The target is protein GrpE from Chloroflexota: MNRWIKQNKPGLTRNLGRIMSKEKQSKKDESREQEIVEETPVEAPAAEMEAVEDSAALDELRQLLTDAQEESSKNLDGWQRAQAEFMNYRKRMERDQARIYEDAAARVIKSFLPLMDDLNRALQNAPAAGEAGEWATGIELVYRKMQFILENEGVTLIESEGQMFDPNLHEAISQSESPDHESGQIIEVIQQGYMIGDRVLRAALVRVAS

The starting design is a minibinder of 74 residues: SSERMYELFIRILRLGLEYLERVLRNPEPDPEEFREIKELLEEAAEVMAGGIDEENERRLEEIERKIRELLRRS

This is the structural model for those sequences.
Amino acid sequence: MNRWIKQNKPGLTRNLGRIMSKEKQSKKDESREQEIVEETPVEAPAAEMEAVEDSAALDELRQLLTDAQEESSKNLDGWQRAQAEFMNYRKRMERDQARIYEDAAARVIKSFLPLMDDLNRALQNAPAAGEAGEWATGIELVYRKMQFILENEGVTLIESEGQMFDPNLHEAISQSESPDHESGQIIEVIQQGYMIGDRVLRAALVRVAS
Amino acid sequence: SSERMYELFIRILRLGLEYLERVLRNPEPDPEEFREIKELLEEAAEVMAGGIDEENERRLEEIERKIRELLRRS
Repeated sequence: MNRWIKQNKPGLTRNLGRIMSKEKQSKKDESREQEIVEETPVEAPAAEMEAVEDSAALDELRQLLTDAQEESSKNLDGWQRAQAEFMNYRKRMERDQARIYEDAAARVIKSFLPLMDDLNRALQNAPAAGEAGEWATGIELVYRKMQFILENEGVTLIESEGQMFDPNLHEAISQSESPDHESGQIIEVIQQGYMIGDRVLRAALVRVAS
Repeated sequence: SSERMYELFIRILRLGLEYLERVLRNPEPDPEEFREIKELLEEAAEVMAGGIDEENERRLEEIERKIRELLRRS
């Protein structure tokens, strides 16, 4: 009893402490009014008067319960909406963080691609024998480790040799006649191109058949 | 000697990879530090292209020292 009153009541307590007066729009002033009607039952047993008052009190308590249940339902709906909004915000934040990381990683990796080009050139020109052959092996190990790091970040080579030129993937540095190639076919890859995921990190530099 | 210079150059490249791996874990590097390490790696490549001699060997030693210091500070 007291707990729900305390929880709902100040304006409602007006209703609780309350018991006193209600609708009767009432008729109160009509006390003289209706009055009439009821007071003679004064002789009526207290039990009957109590029954009437008890019935009105029960109806009031039922209405208070209904109002409290409606308010609780509204608060639950509000909480559920707030929780859904928070979960959507979290999903967006996580997606945005992943994109920020990917963009930052792409910038870092793109800055290191000239080093990849230099290592690749050194390995292509490495002498086959002697002391120089031993250090070429050491450079190759570094090159392979760098390839592994890039692959872990989603970086892949752009397929170029023998392919048809695609301005979205390739940049033509020169054109030349080639009897072994179709017009627009890539003859030679001058500088490797790279993708990160599904976007171009750096276009391949190629020679194209005219 | 030529062996010494190749060994230094390979060590410098490995430090560069260590830096790359570190930055990729949190790819918001200090812009000045990032620029300095890139420039030192590029300088090491230029020194190797300039041939084998004692002066270039000392330049590679200094480059390695600078990169190690930068890696310790971060």

The site is a helical surface of the target, rich in nonpolar side chains such as Val108, Phe112, Leu119, Trp135, Val142 and Met146, with charged Asp118, Glu131 and Lys145 among them. The binder lays two helices and their connecting loop against it. All structures and effects here come from computation, not from experiment. Each mutant is compared with the parent sequence, meaning the best design up to that point.

Binder Lys38, in the second helix, rests against target Ser111. Does K38R improve the predicted fit? No, modelled binding worsens, and the parent sequence stays. The mutant cannot be placed confidently on the target, so its contacts are unknown. Arginine keeps the charge, but its broader tip may be harder to accommodate.

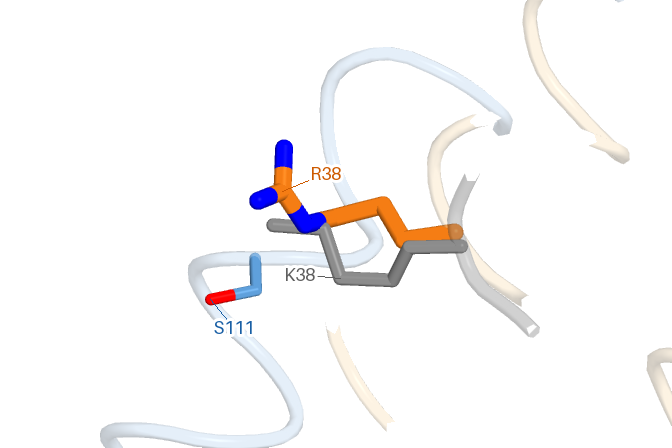
K38R near target Ser111, with the old side chain gray, the new one orange and the target blue. Each close-up shows one of several predicted models, with close polar atoms joined by dashes; the text follows the consensus of the predictions, so the two can differ.

In the binder's first helix, Leu13 touches target Leu119 and Val142, while Leu17 touches Val142, Lys145 and Met146. Judge the mutant with L13M and L17V: does predicted binding drop? No, it climbs sharply, and this becomes the parent sequence. Met13 lies against target Leu115 and Leu119, and Val17 against Lys145 and Met146. Binder Glu3, Leu20 and Ala45 gain contacts with target Trp135, Met146 and Asp118, respectively. A flexible methionine and a smaller valine may let the helices settle better, though this mutant cannot separate their contributions.

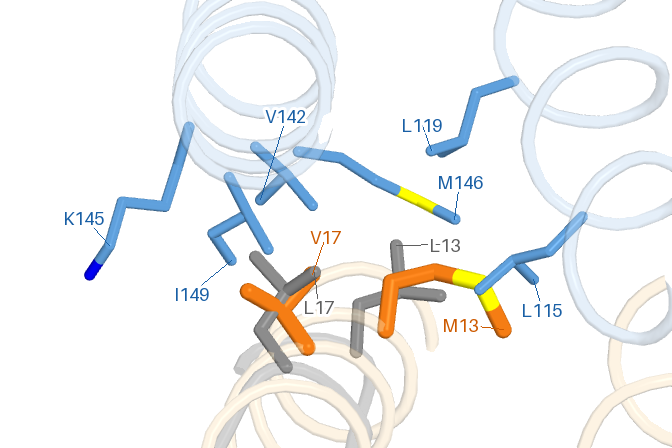
L13M and L17V with target Leu115, Leu119, Val142, Lys145, Met146 and Ile149.

Binder Lys38 now touches both Ser111 and Phe112 of the target. Can you tell me if K38A compromises modelled binding? Yes, severely, so the lysine stays. No reliable bound arrangement emerges. Since arginine also fares worse, the position seems to suit lysine's long, slender chain.

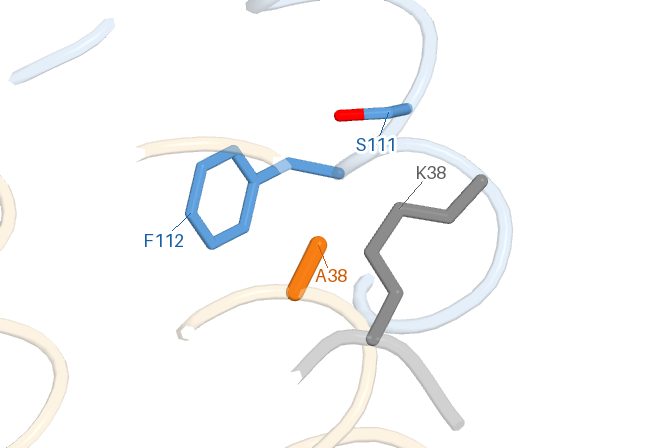
K38A with target Ser111 and Phe112.

Binder Ala45, in the second helix, sits against target Asp118. Does A45L improve complementarity in the model? No, predicted binding worsens, and the replacement is dropped. Leu45 still touches Asp118, but binder Ile10, Met13 and Leu20 lose target Ile139, Leu115 and Met146, respectively. The extra bulk may shift the first helix out of place.

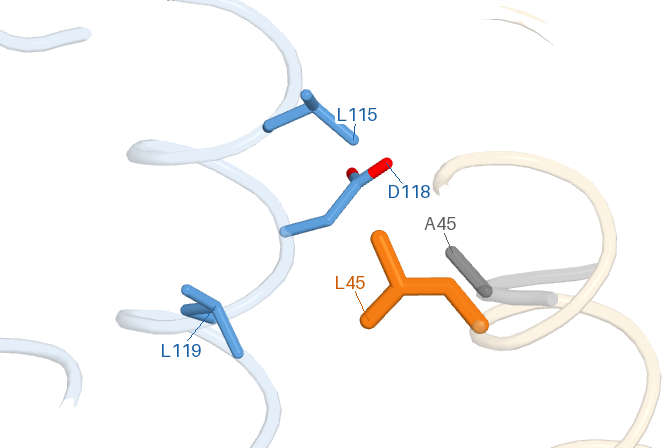
A45L with target Leu115, Asp118 and Leu119.

Binder Phe34, early in the second helix, covers target Val108, Ser111 and Phe112. With F34Q, does computed binding drop? Yes, steeply, and the parent sequence stands. Gln34 forms a hydrogen bond to Ser111 and still touches Phe112, but leaves Val108. Binder Leu24 also loses Val108, and binder Pro27 loses target Ala104 and Ala105. A hydrogen bond is apparently a poor trade for a ring covering this nonpolar patch.

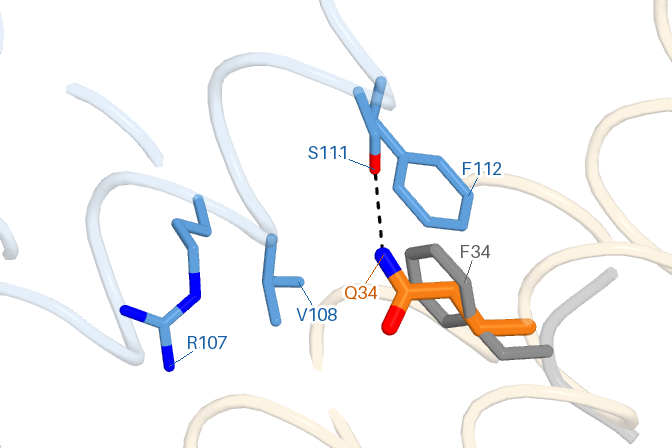
F34Q with target Arg107, Val108, Ser111 and Phe112.

Take the same binder Phe34, with the same contacts. Would you say F34G compromises predicted binding? Yes, badly, so phenylalanine is kept. The model finds no convincing placement for this mutant. Glycine removes the side chain altogether and tends to destabilize helices, and both effects could contribute.

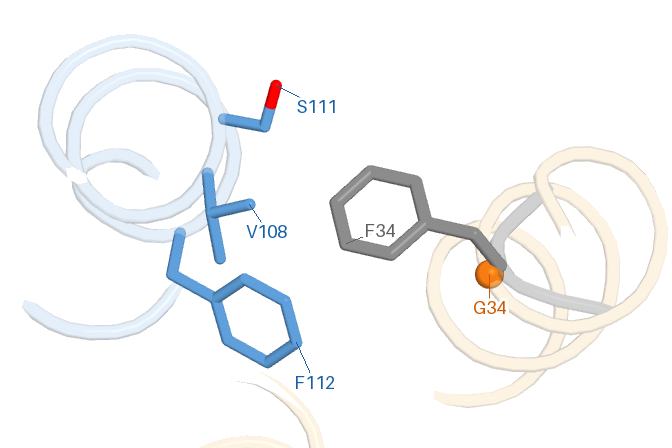
F34G, laid onto the earlier design's pose, with target Val108, Ser111 and Phe112.

Next door, binder Arg35 makes no consistent contact with the target. Does R35E improve the modelled interface? Yes, predicted binding improves, and the mutant becomes the parent sequence. Glu35 makes no consistent contact either, although binder Leu41 picks up target Phe112. The charge reversal may act indirectly through the binder's own helix, but the contacts do not settle the cause.

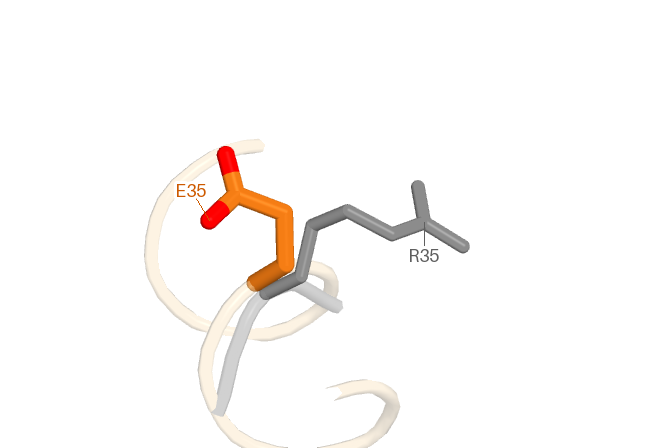
R35E, with no target residue close enough to be drawn.

In the binder's first helix, Glu7 grazes target Trp135 and Phe9 grazes target Ala122. Judge E7Y together with F9L: does predicted binding drop? Yes, a long way, and neither replacement is kept. Tyr7 leans on Trp135, while Leu9 has no steady partner. Binder Leu20 and Pro29 gain target Ile149 and Val108, but binder Ile10 loses Trp135 and Lys38 loses Phe112. Tyrosine might displace Ile10 from the tryptophan, though either replacement could be responsible.

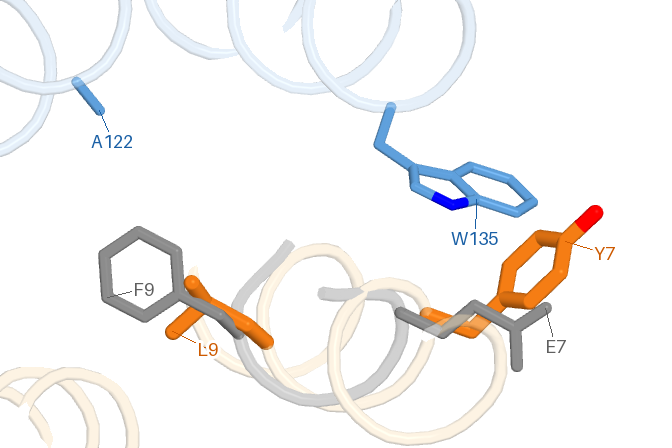
E7Y and F9L with target Ala122 and Trp135.

Binder Tyr6, near the start of the first helix, lies against target Pro127 and Trp135. Can you tell me if Y6R compromises modelled binding? It doesn't; it strengthens it, giving a new parent sequence. Arg6 leaves Pro127 but stays against Trp135, adding a backbone hydrogen bond with that residue. Binder Phe9 gains target Trp135 and Ile139, while binder Glu3 loses Trp135. Arginine can both lie along an aromatic ring and donate hydrogen bonds, which plausibly suits this spot.

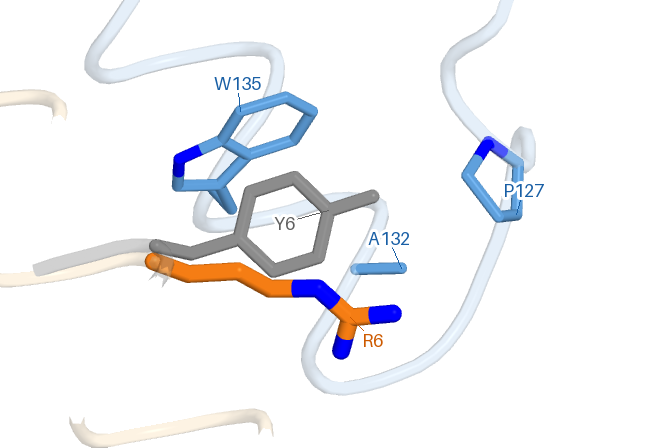
Y6R with target Pro127, Ala132 and Trp135.

Binder Val17 touches target Lys145 and Met146. Does V17L, restoring the original residue, improve the predicted fit? No, computed binding worsens, so valine remains. Leu17 reaches target Val142 and Ile149 as well, but binder Leu20 trades Met146 for Ile149, and binder Ala45 loses Asp118. The smaller residue seems to seat its neighbours better, suggesting that valine contributed to the earlier paired gain.

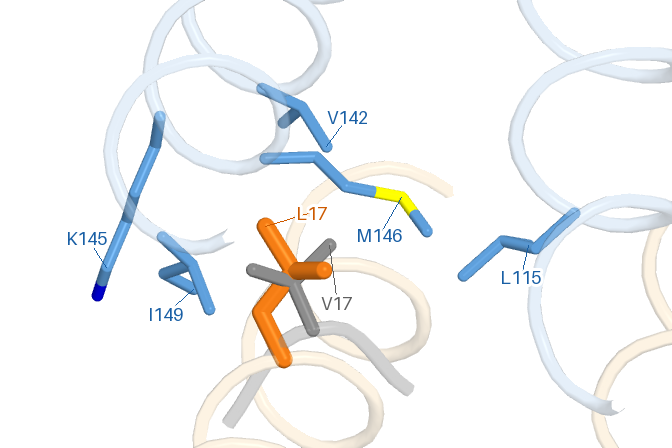
V17L with target Leu115, Val142, Lys145, Met146 and Ile149.

Binder Glu3 lies near the like charge of target Glu131, and binder Leu20 touches target Phe112 and Met146. With E3H and L20I together, does modelled binding drop? Yes, heavily, and the parent sequence is retained. His3 only brushes Glu131, and Ile20 keeps both of leucine's partners, so the contacts do not explain the loss. Isoleucine's branching near the backbone may fit poorly, but its effect cannot be separated from histidine's.

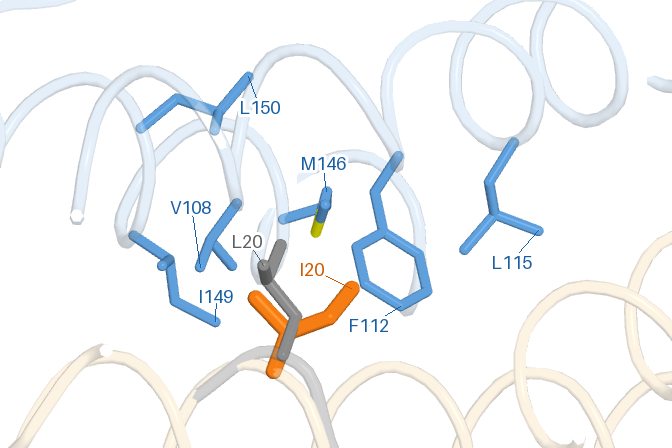
L20I with target Val108, Phe112, Leu115, Met146, Ile149 and Leu150.

Binder Arg14, in the first helix, makes only glancing contact with target Val142. Would you say R14Q compromises predicted binding? No, binding is essentially intact, and with no clear gain the arginine stays. Gln14 rests more fully on Val142, yet this probably peripheral contact seems to matter little.

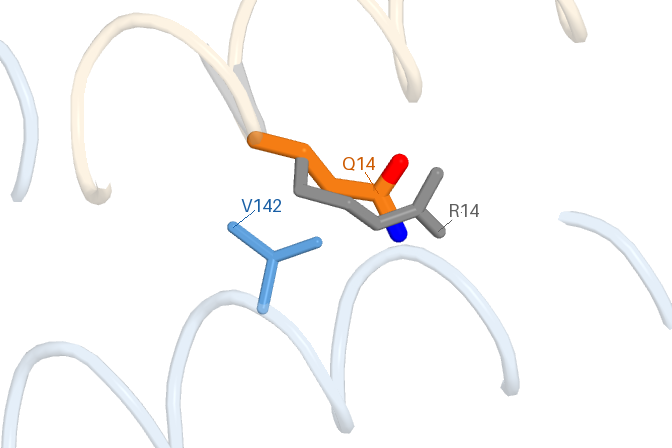
R14Q with target Val142.

Binder Phe9 touches target Trp135 and Ile139, and binder Ile10 touches those residues and Gly138. Do F9Q and I10L improve complementarity in the model? No, predicted binding is about unchanged, and neither is carried forward. Leu10 keeps isoleucine's partners, while Gln9 only skims Ala122 and Trp135. Binder Met13 gains target Asp118 as Ala45 loses it, and binder Arg14 and Val17 gain Val142. These gains and losses may roughly cancel.

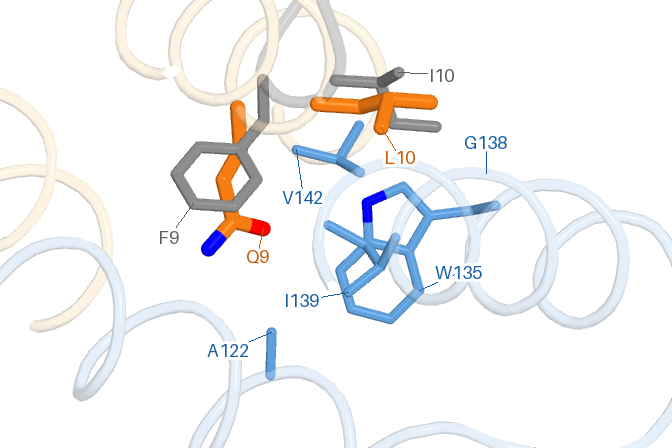
F9Q and I10L with target Ala122, Trp135, Gly138, Ile139 and Val142.

Binder Glu21, in the first helix, forms a salt bridge with target Lys145 and touches Ile149. Judge E21W: does computed binding drop? Yes, sharply, so glutamate is kept. Trp21 lies on target Phe148 and Ile149, and binder Leu20 gains Ile149, but the salt bridge is gone. Binder Arg6 also loses its hydrogen bond to Trp135, and Lys38 loses Phe112. Added nonpolar contact apparently cannot make up for the lost charge pair and these distant disturbances.

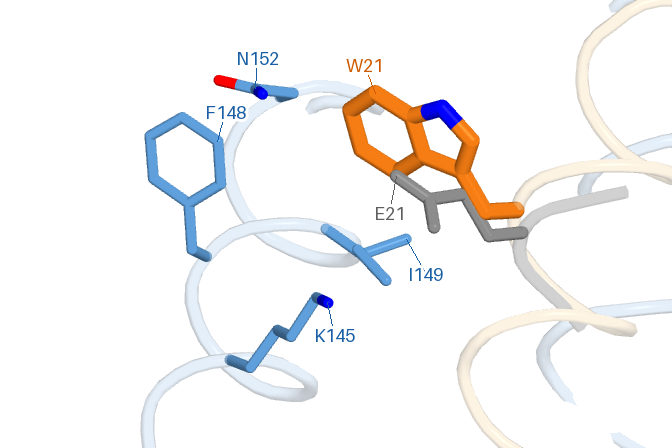
E21W with target Lys145, Phe148, Ile149 and Asn152.

Binder Ala45 still sits against target Asp118, but the parent sequence has since acquired Arg6 and Glu35. Can you tell me if A45L compromises predicted binding in this setting? Yes, it does, and alanine remains. Leu45 touches target Leu115 and Asp118, and binder Met13, Leu20 and Leu41 gain Val142, Ile149 and Leu115, respectively. However, Met13 again loses Leu115, Leu20 again loses Met146, and Arg6 loses its hydrogen bond. The repetition suggests that leucine crowds an arrangement that alanine permits.

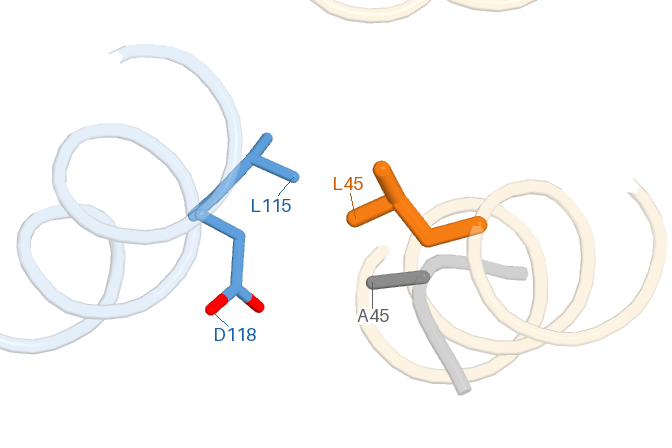
A45L with target Leu115 and Asp118.

The best design overall carries Y6R, L13M, L17V and R35E, and is predicted to bind far better than the starting design, with a confidently modelled interface: SSERMRELFIRIMRLGVEYLERVLRNPEPDPEEFEEIKELLEEAAEVMAGGIDEENERRLEEIERKIRELLRRS

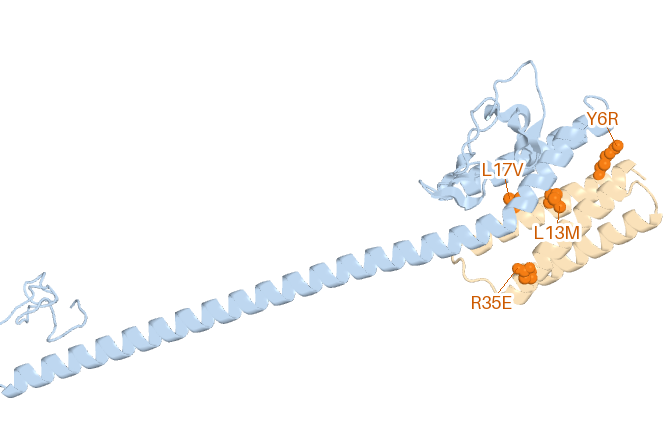
The final complex, with the target pale blue, the binder pale orange and the side chains that differ from the start as orange spheres.

What, then, does this target want? The predictions favor a nonpolar core with carefully sized side chains. On the binder, that means aromatic Phe34 over target Val108 and Phe112, Met13 against Leu115 and Leu119, compact Val17 and Leu20 against Met146, and small Ala45 beside Asp118. Binder Ile10 covers target Trp135 and Ile139, while Leu24 and Pro27, never varied here, cover the region from Tyr101 to Val108.

Around this core, the predictions favor binder Arg6 against Trp135, acidic Glu21 paired with Lys145, slender Lys38 along Ser111 and Phe112, and glutamate at position 35, away from direct contact. Binder position 14 tolerates glutamine, and positions 9 and 10 tolerate glutamine and leucine together. The predictions argue against leucine at 17 or 45, losing the ring at 34, arginine or alanine at 38, and trading the salt bridge at 21 for bulk, as well as the pairs E7Y with F9L and E3H with L20I. A larger side chain that touches more of the target can still cost predicted binding when its neighbours lose their hold.